Scientist: Which surface of the target does this antibody Fv cover?

Colleague: A mostly helical face, with adjoining loops, on a YciI family protein from Oryzicola mucosus. Every structure and binding outcome here is a computed prediction, not a measurement.

Scientist: The target sequence is: MMLFAATLRAKPGITEIRARMRPAHDAYWEPLMDRIWLAGPLLSDDGERIGQIMIVNAENQHDAHALVSNDPFAVHGCFEPFAMTAFRPSIRDGMPA

The starting design is: VH: QVQLVQSGAEVKKPGSSVKVSCKASGGSIRSDFISWVRQAPGQGLEWMGWIYPSLGLKNYAQKFQGRVIITADESSNTAYMELNSLKSEDTAVYYCAKALYDSSGGYSTYLYFIFDIWGQGTMVTVSS VL: DIVLTQTPLSLPVSLGDQASISCRSSQSPLSEYLSKQLHWYLQKPGQSPKLLIYKVSNRASGVPDRFSGSGSGTDFTLKISRVEAEDLGVYFCSQLWSPNLITFGAGTKLELK

Folding the sequences together gives this model.
């Protein structure tokens, strides 16, 4: 297992579809929480959600991309095109990882 | 260059179950979306569900939820579809299909619904 | 019920004719993104289906340029500029609606007059 990281940028005009898909999104990830190394929203200066960081465990880039792309948010086109890139944590919480 | 070869035709009685196999060659199924689609005689196509083996991800069409079980055995490079509580209207050719991928550079592309490579089909006849 | 309606159900042609097949959905998908997840397959007699066009207008590998797809919203069209004998068979459109719902049209049979 390796880590793969993506910056998911929100497309404009997705607030309503994202809100509608939130229950499906939560249900998708619930059994897959152990695949998430780190995830959270990216925020504008005004504190509005403008995207998401996702760092996931996967065997390879292809699997990491499939895992994130099958998220209901991604399936319904909430994000701009993104890449999954191999990631090695060198420092975590200010300490060597 | 992946090829999908399915198990042979089956004749089943109502109320029984069938398990169709789909063996891949020329590539591993571990990191692929494998779908099952059926076609009743003289009729159109009906999507049943998919599996992504290495991630343990599955989705089933609502119509088949509770009756269909899709699995994979990575050591034999084989996917399976089991349909329970068979009825005469389940008489059909059952296909497995591999999704189209274009993920060069890691771009977001939803491919599990685009069926690129198909097995030869397995006729399942349900009759008393 | 979400339905893809293909017209015509049967399309008799002579070789060299132009052909046009319609696929229309009974409702709009939840997003414009999903509306573009419309694909076309050809099933020749006695064979498995074969991917022709994906995402409305992209030809699959090895598909001749006489095949083209177009459309938006709920209305989509597959065109064949010059029908050849190898093009005969049943054409299906398909649409992704949600992670649990992929549907196919009933098919259009392209056959010789």
């Amino acid at each position: 297992m390796m880590l793969f990281a993506a910056t998911l940028r929100a497309k404009p005009g997705i607030t309503e579809i994202r809100a509608r898909m939130r229950p499906a999104h939560d249900a998708y990830w619930e059994p897959l929480m152990d695949r998430i190394w780190l995830a959270g929203p990216l925020l504008s200066d005004d504190g509005e959600r403008i995207g998401q960081i996702m760092i996931v465990n996967a065997e390879n880039q292809h699997d990491a991309h499939a895992l994130v792309s099958n998220d209901p948010f991604a399936v319904h086109g909430c994000f701009e095109p993104f890449a999954m890139t191999a990631f090695r944590p060198s420092i975590r919480d200010g300490m060597p990882a | 260059q992946v090829q999908l070869v399915q198990s042979g035709a089956e004749v089943k009685k109502p109320g029984s179950s069938v398990k169709v196999s789909c063996k891949a060659s020329g590539g591993s199924i571990r990191s692929d979306f494998i779908s099952w689609v059926r076609q009743a005689p003289g009729q159109g196509l009906e999507w049943m569900g998919w599996i992504y083996p290495s991630l343990g991800l599955k989705n089933y069409a609502q119509k088949f939820q509770g009756r269909v079980i899709i699995t994979a055995d990575e050591s034999s490079n084989t996917a399976y579809m089991e349909l329970n509580s068979l009825k005469s209207e389940d008489t059909a050719v059952y296909y497995c299909a591999k999704a189209l991928y274009d993920s060069s550079g890691g771009y977001s592309t939803y491919l599990y619904f685009i069926f690129d490579i198909w097995g030869q089909g397995t006729m399942v006849t349900v009759s008393s | 019920d979400i339905v893809l309606t293909q017209t015509p159900l049967s399309l008799p042609v002579s070789l060299g004719d132009q052909a046009s097949i319609s696929c229309r959905s009974s409702q709009s998908p939840l997003s414009e993104y999903l509306s573009k997840q419309l694909h076309w397959y050809l099933q020749k007699p006695g064979q498995s289906p074969k991917l022709l066009i994906y995402k409305v207008s992209n030809r699959a590998s090895g598909v001749p340029d006489r095949f083209s797809g177009s459309g938006s919203g709920t209305d989509f069209t597959l065109k064949i500029s010059r029908v050849e004998a190898e093009d005969l068979g049943v054409y299906f459109c398909s649409q992704l609606w949600s992670p649990n719902l992929i549907t196919f049209g009933a098919g259009t049979k392209l056959e010789l007059k």

Numbering runs sequentially along each chain. Binder residues carry VH or VL, and bare ones belong to the target. Each mutant is compared with the parent, the best design so far.

What about VH L55A, VH Y107S and VL S31Y? VH L55 lies against D63, A66 and L67, VH Y107 grazes F82, and VL S31 hydrogen-bonds to the H76 backbone.

Colleague: The mutant ranks far lower, with no reliable pose. Alanine may leave a gap against the helix, though any of the edits could be responsible.

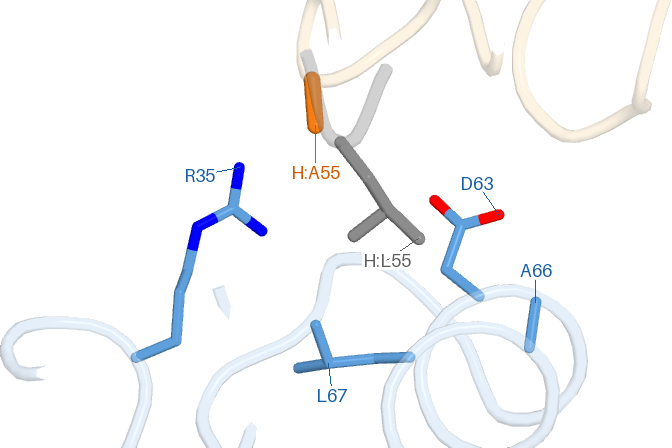
VH L55A overlaid on the parent pose near R35, D63, A66 and L67, with the old side chain gray, the new orange and the target blue. The close-ups each come from a single predicted structure, whose polar contacts are dashed; the description keeps to bonds found in a majority of the models.

Scientist: And VH S31N with VH Y52L? Both old residues hydrogen-bond to D63; the serine's backbone also bonds to H62, and the tyrosine packs against D63 and A66.

Colleague: Far lower, and the placement is uncertain. Leucine has no hydroxyl to offer the D63 carboxylate, which may matter.

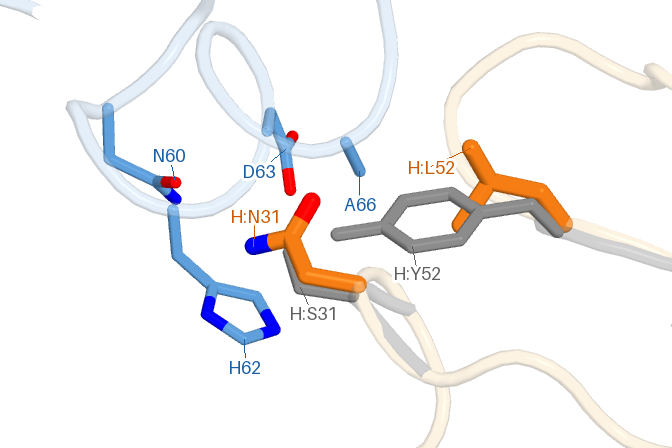
VH Y52L and VH S31N overlaid near N60, H62, D63 and A66.

Scientist: Take VH W50E, VH S108F and VH Y112H. VH W50 rests on N70, VH S108 makes backbone hydrogen bonds with H65 and F82, and VH Y112 has no steady partner.

Colleague: This ranks far lower, without a dependable pose. Glutamate gives up a broad ring, and phenylalanine might crowd a closely fitted loop.

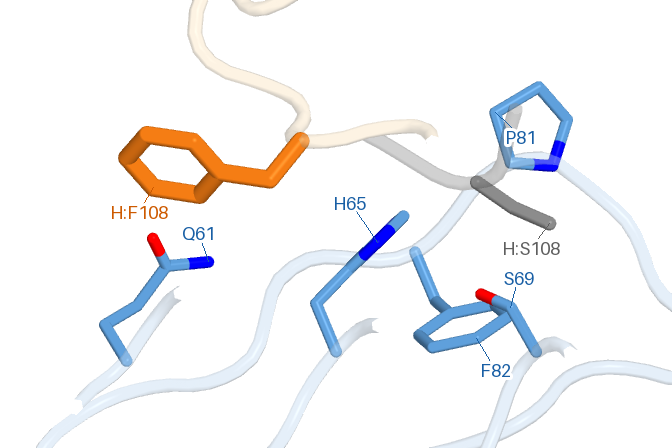
VH S108F overlaid near Q61, H65, S69, P81 and F82.

Scientist: How about VH Y112Q, VL S98D and VL P99V? Only the proline has a steady contact, with V75.

Colleague: The mutant ranks higher and becomes the parent. VL D98 hydrogen-bonds to H76, and VL V99 touches both P72 and V75, while VH Q112 stays unengaged. VH Y110 gains H65, and VH S108 loses its F82 bond. A polar partner for histidine and fuller cover of a nonpolar patch may help, but neither is isolated.

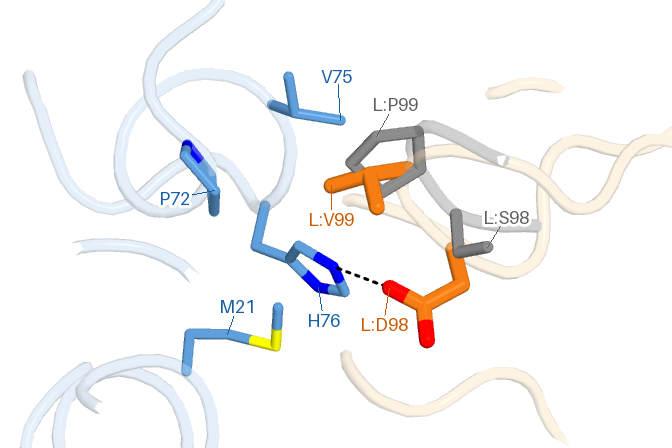
VL P99V and VL S98D beside M21, P72, V75 and H76.

Scientist: Then VH Y52R, VH T109S and VL V99L? The tyrosine bonds to D63, the threonine brushes H65, and the valine covers P72 and V75.

Colleague: It ranks far lower, and no pose is trustworthy. Arginine could pair with D63 in principle, but may not replace the ring's fit.

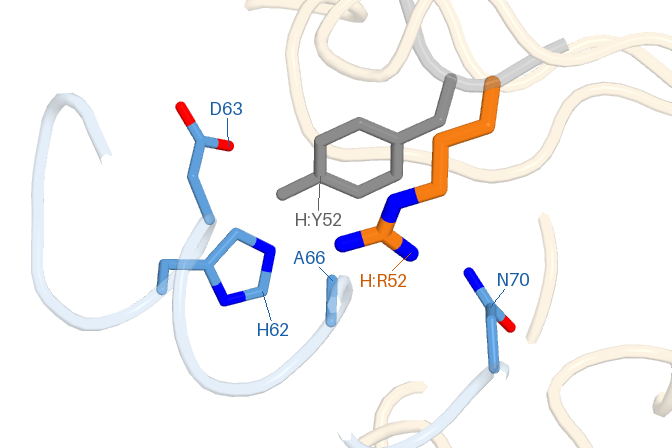
VH Y52R beside H62, D63, A66 and N70.

Scientist: What of VH Y101F, VL S31L and VL D98Y? In this parent, those positions contact H62, I17 and H76, respectively.

Colleague: They rank far lower together. VH F101 keeps H62, VL L31 shifts to H76 and G77, and VL Y98 only skims H76. VL L34 loses H76 too, so added bulk may disturb the fit around that histidine.

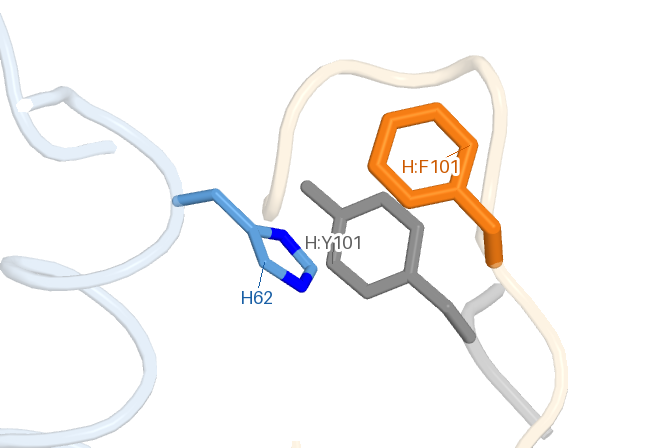
VH Y101F beside H62.

Scientist: Consider VH S54D, VH T109S and VH L111K. VH S54 hydrogen-bonds to D63, VH T109 grazes H65, and VH L111 packs against N70 and V75.

Colleague: The result ranks far lower. VH S109 still grazes H65, but VH K111 finds no steady partner. VH D54 sits near E59 and D63, where like charges probably repel.

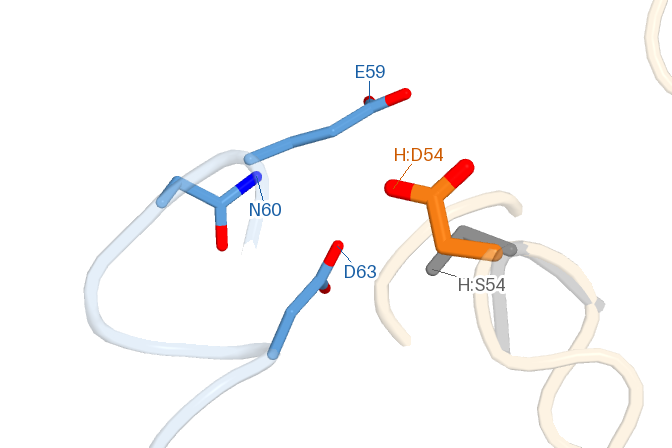
VH S54D beside E59, N60 and D63.

Scientist: And VH L55K, VH Y101N and VH L111K? VH L55 covers D63, A66 and L67 and bonds to R35 through its backbone. VH Y101 meets H62, and VH L111 meets N70 and V75.

Colleague: Far lower, in a different pose. VH K55 now touches E30, VH K111 touches P31, and VH N101 has no steady contact. Losing so much nonpolar surface may unseat the original arrangement.

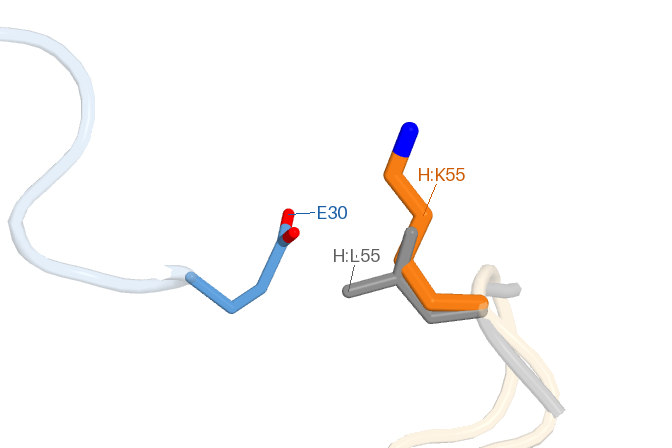
VH L55K near E30, with the parent overlaid on the new pose.

Scientist: What happens with VH L111N and VL D98N, changing the leucine on N70 and V75 and the aspartate bonded to H76?

Colleague: The rank is about level, and the parent stays. VH N111 makes no steady contact and VL N98 hardly reaches H76, while VH Q112 gains a hydrogen bond to N70. Neither old contact seems indispensable, though the new bond may compensate.

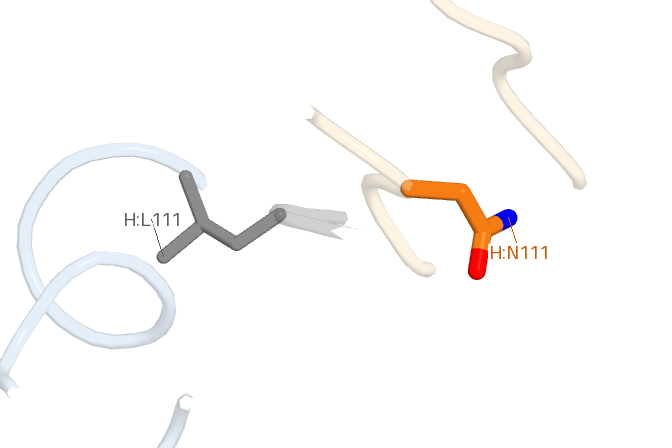
VH L111N, with the parent overlaid on the new pose and no target residue close enough to draw.

Scientist: Next are VH S54V, VH F113L and VL L30A. The serine bonds to D63, the phenylalanine brushes V75, and the leucine lies on I17, R20 and H76.

Colleague: That mutant ranks far lower and has no convincing pose. Valine lacks the hydroxyl and alanine the leucine's reach; either loss could contribute.

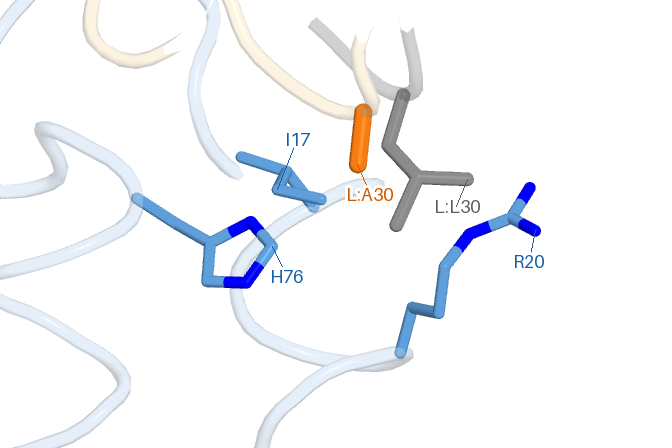
VL L30A overlaid near I17, R20 and H76.

Scientist: What about VH S54P, VH S108T and VL L96I? VH S54 bonds to D63, VH S108 has no steady contact here, and VL L96 grazes V75.

Colleague: They rank far lower. VH P54 and VH T108 make only glancing contacts, and VL I96 none that persists. Both VH S54 and VH S31 hydrogen bonds to D63 disappear, and a new salt bridge from VH R30 to D63 apparently cannot make up for the changes.

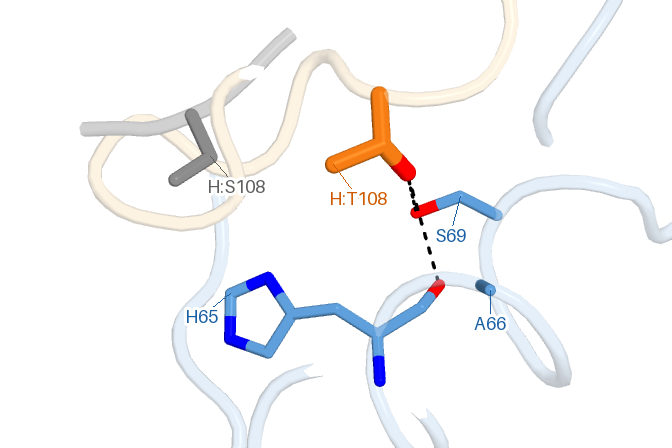
VH S108T near H65, A66 and S69, with the parent overlaid on the new pose.

Scientist: And VH S54D, VH L111Q and VL S31R, where the parent contacts D63, then N70 and V75, then I17?

Colleague: This one ranks far lower, its pose unresolved. Aspartate would again face acidic residues, and arginine might be repelled by R20.

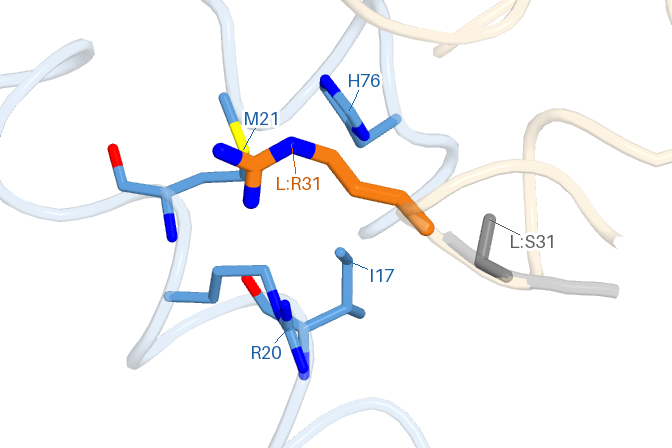
VL S31R overlaid near I17, R20, M21 and H76.

Scientist: How do VH A99G and VH Y110F fare? The alanine has no steady contact, and the tyrosine rests on H65.

Colleague: The mutant ranks higher, so both edits carry forward. VH F110 spreads across H62, H65 and A66, VH F33 gains N70, and VH Q112 hydrogen-bonds to N70. Dropping the hydroxyl may let the ring settle against the helix, although VH G99, still out of contact, could help by loosening the loop.

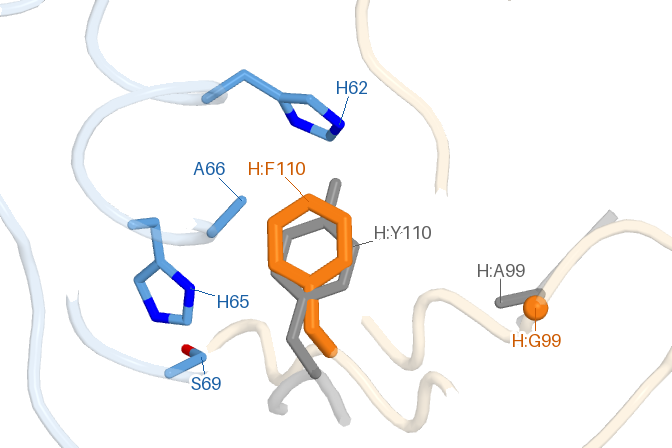
VH Y110F and VH A99G, with H62, H65, A66 and S69.

Scientist: Then VH D32S, VH W50D and VH L57F? The aspartate skims H62, the tryptophan covers N70, and the leucine touches L32.

Colleague: Far lower. VH F57 reaches Y28, L32, L67 and N70, but VH S32 and VH D50 make no steady contact. VH F33 loses A66, VH F110 loses H62, and VH S108 loses H65. Gains at the edge probably cannot offset a loosened center.

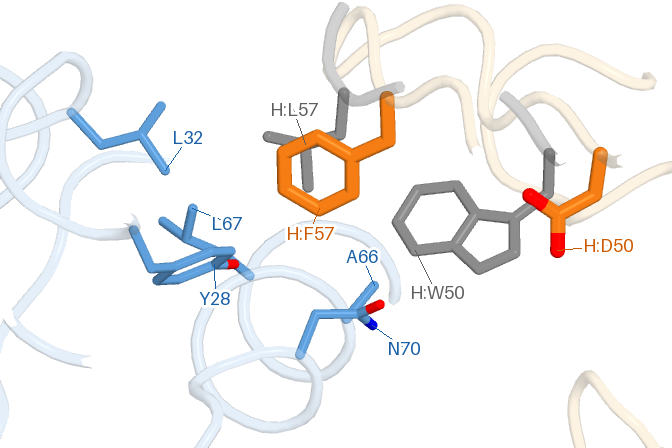
VH L57F and VH W50D beside Y28, L32, A66, L67 and N70.

Scientist: What of VH L55K with VH Y107G? The leucine lies on D63, A66 and L67, and the tyrosine now covers P81, F82 and A83.

Colleague: The pair ranks far lower, with no credible pose. Lysine brings charge to a largely nonpolar spot and glycine removes a ring, so both are suspects.

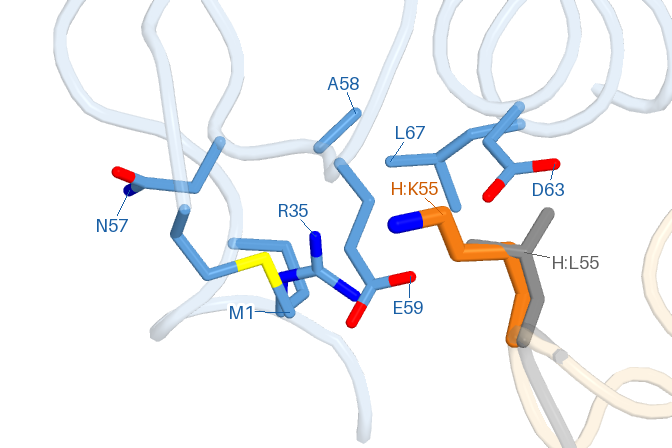
VH L55K beside M1, R35, N57, A58, E59, D63 and L67.

Scientist: And VH R30S, VH L55I and VH Y107R? VH R30 forms a salt bridge with E59, and the other two sit as just described.

Colleague: These rank far lower. VH S30 and VH R107 lack steady contacts. VH I55 keeps D63 and L67 and adds a backbone bond to R35, but misses A66. Lost charge pairing and packing likely share the blame.

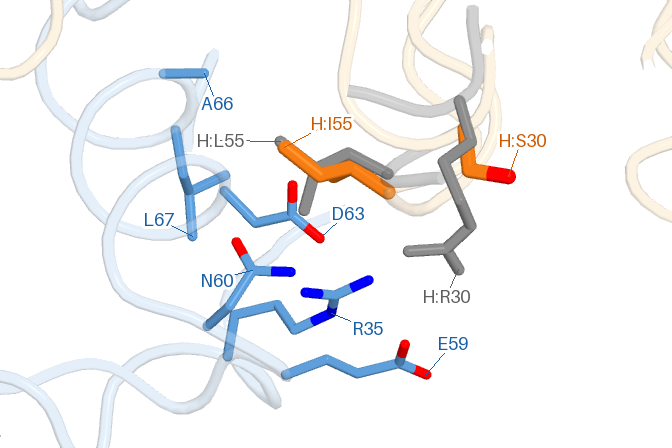
VH L55I and VH R30S beside R35, E59, N60, D63, A66 and L67.

Scientist: What about VH Y52T and VH Q112N? The tyrosine meets D63 and A66, and the glutamine bonds to N70.

Colleague: The mutant ranks far lower, with its placement in doubt. Both replacements keep a polar group but may be too short to reach their partners.

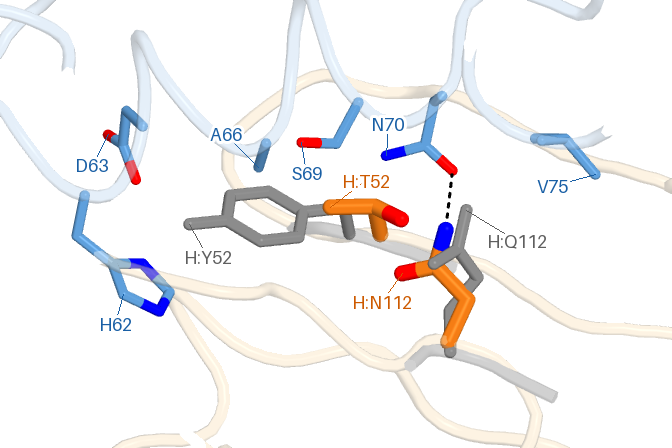
VH Y52T and VH Q112N beside H62, D63, A66, S69, N70 and V75.

Scientist: Which design is best overall?

Colleague: The one carrying VH A99G, VH Y110F, VH Y112Q, VL S98D and VL P99V. It ranks far higher than the start, with a confidently predicted interface. Its sequence is: VH: QVQLVQSGAEVKKPGSSVKVSCKASGGSIRSDFISWVRQAPGQGLEWMGWIYPSLGLKNYAQKFQGRVIITADESSNTAYMELNSLKSEDTAVYYCAKGLYDSSGGYSTFLQFIFDIWGQGTMVTVSS VL: DIVLTQTPLSLPVSLGDQASISCRSSQSPLSEYLSKQLHWYLQKPGQSPKLLIYKVSNRASGVPDRFSGSGSGTDFTLKISRVEAEDLGVYFCSQLWDVNLITFGAGTKLELK

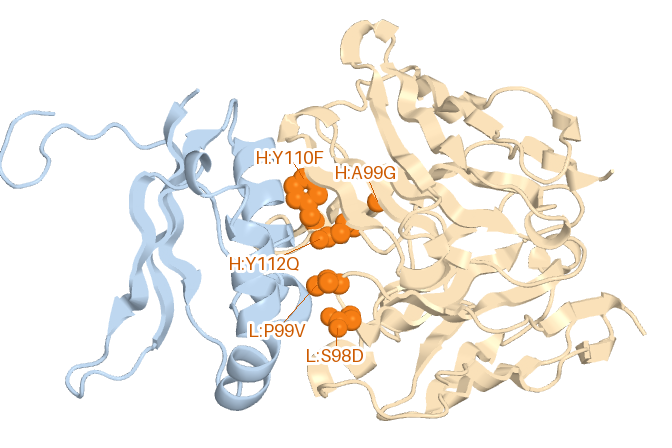
The final complex, with the target pale blue, the binder pale orange and the changed side chains as orange spheres.

Scientist: So what does this target want from a binder?

Colleague: The predictions favor close cover of the helix from H62 to N70: aromatic rings at VH 33, 50, 52, 101 and 110, leucine at VH 55, and glutamine at VH 112 reaching N70. The acidic patch suits hydroxyls at VH 31, 52 and 54 for D63, and arginine at VH 30 for E59.

Around that, they favor tyrosine at VH 107 over P81 to A83, leucine at VL 30 on I17 and R20, and valine at VL 99 on P72 and V75. VL D98 suits H76 but appears replaceable.

Avoid negative charge beside E59 and D63, charged substitutes for packing residues, and smaller side chains at VH 52 or VH 55. Since every mutant combines edits, these preferences remain inferences.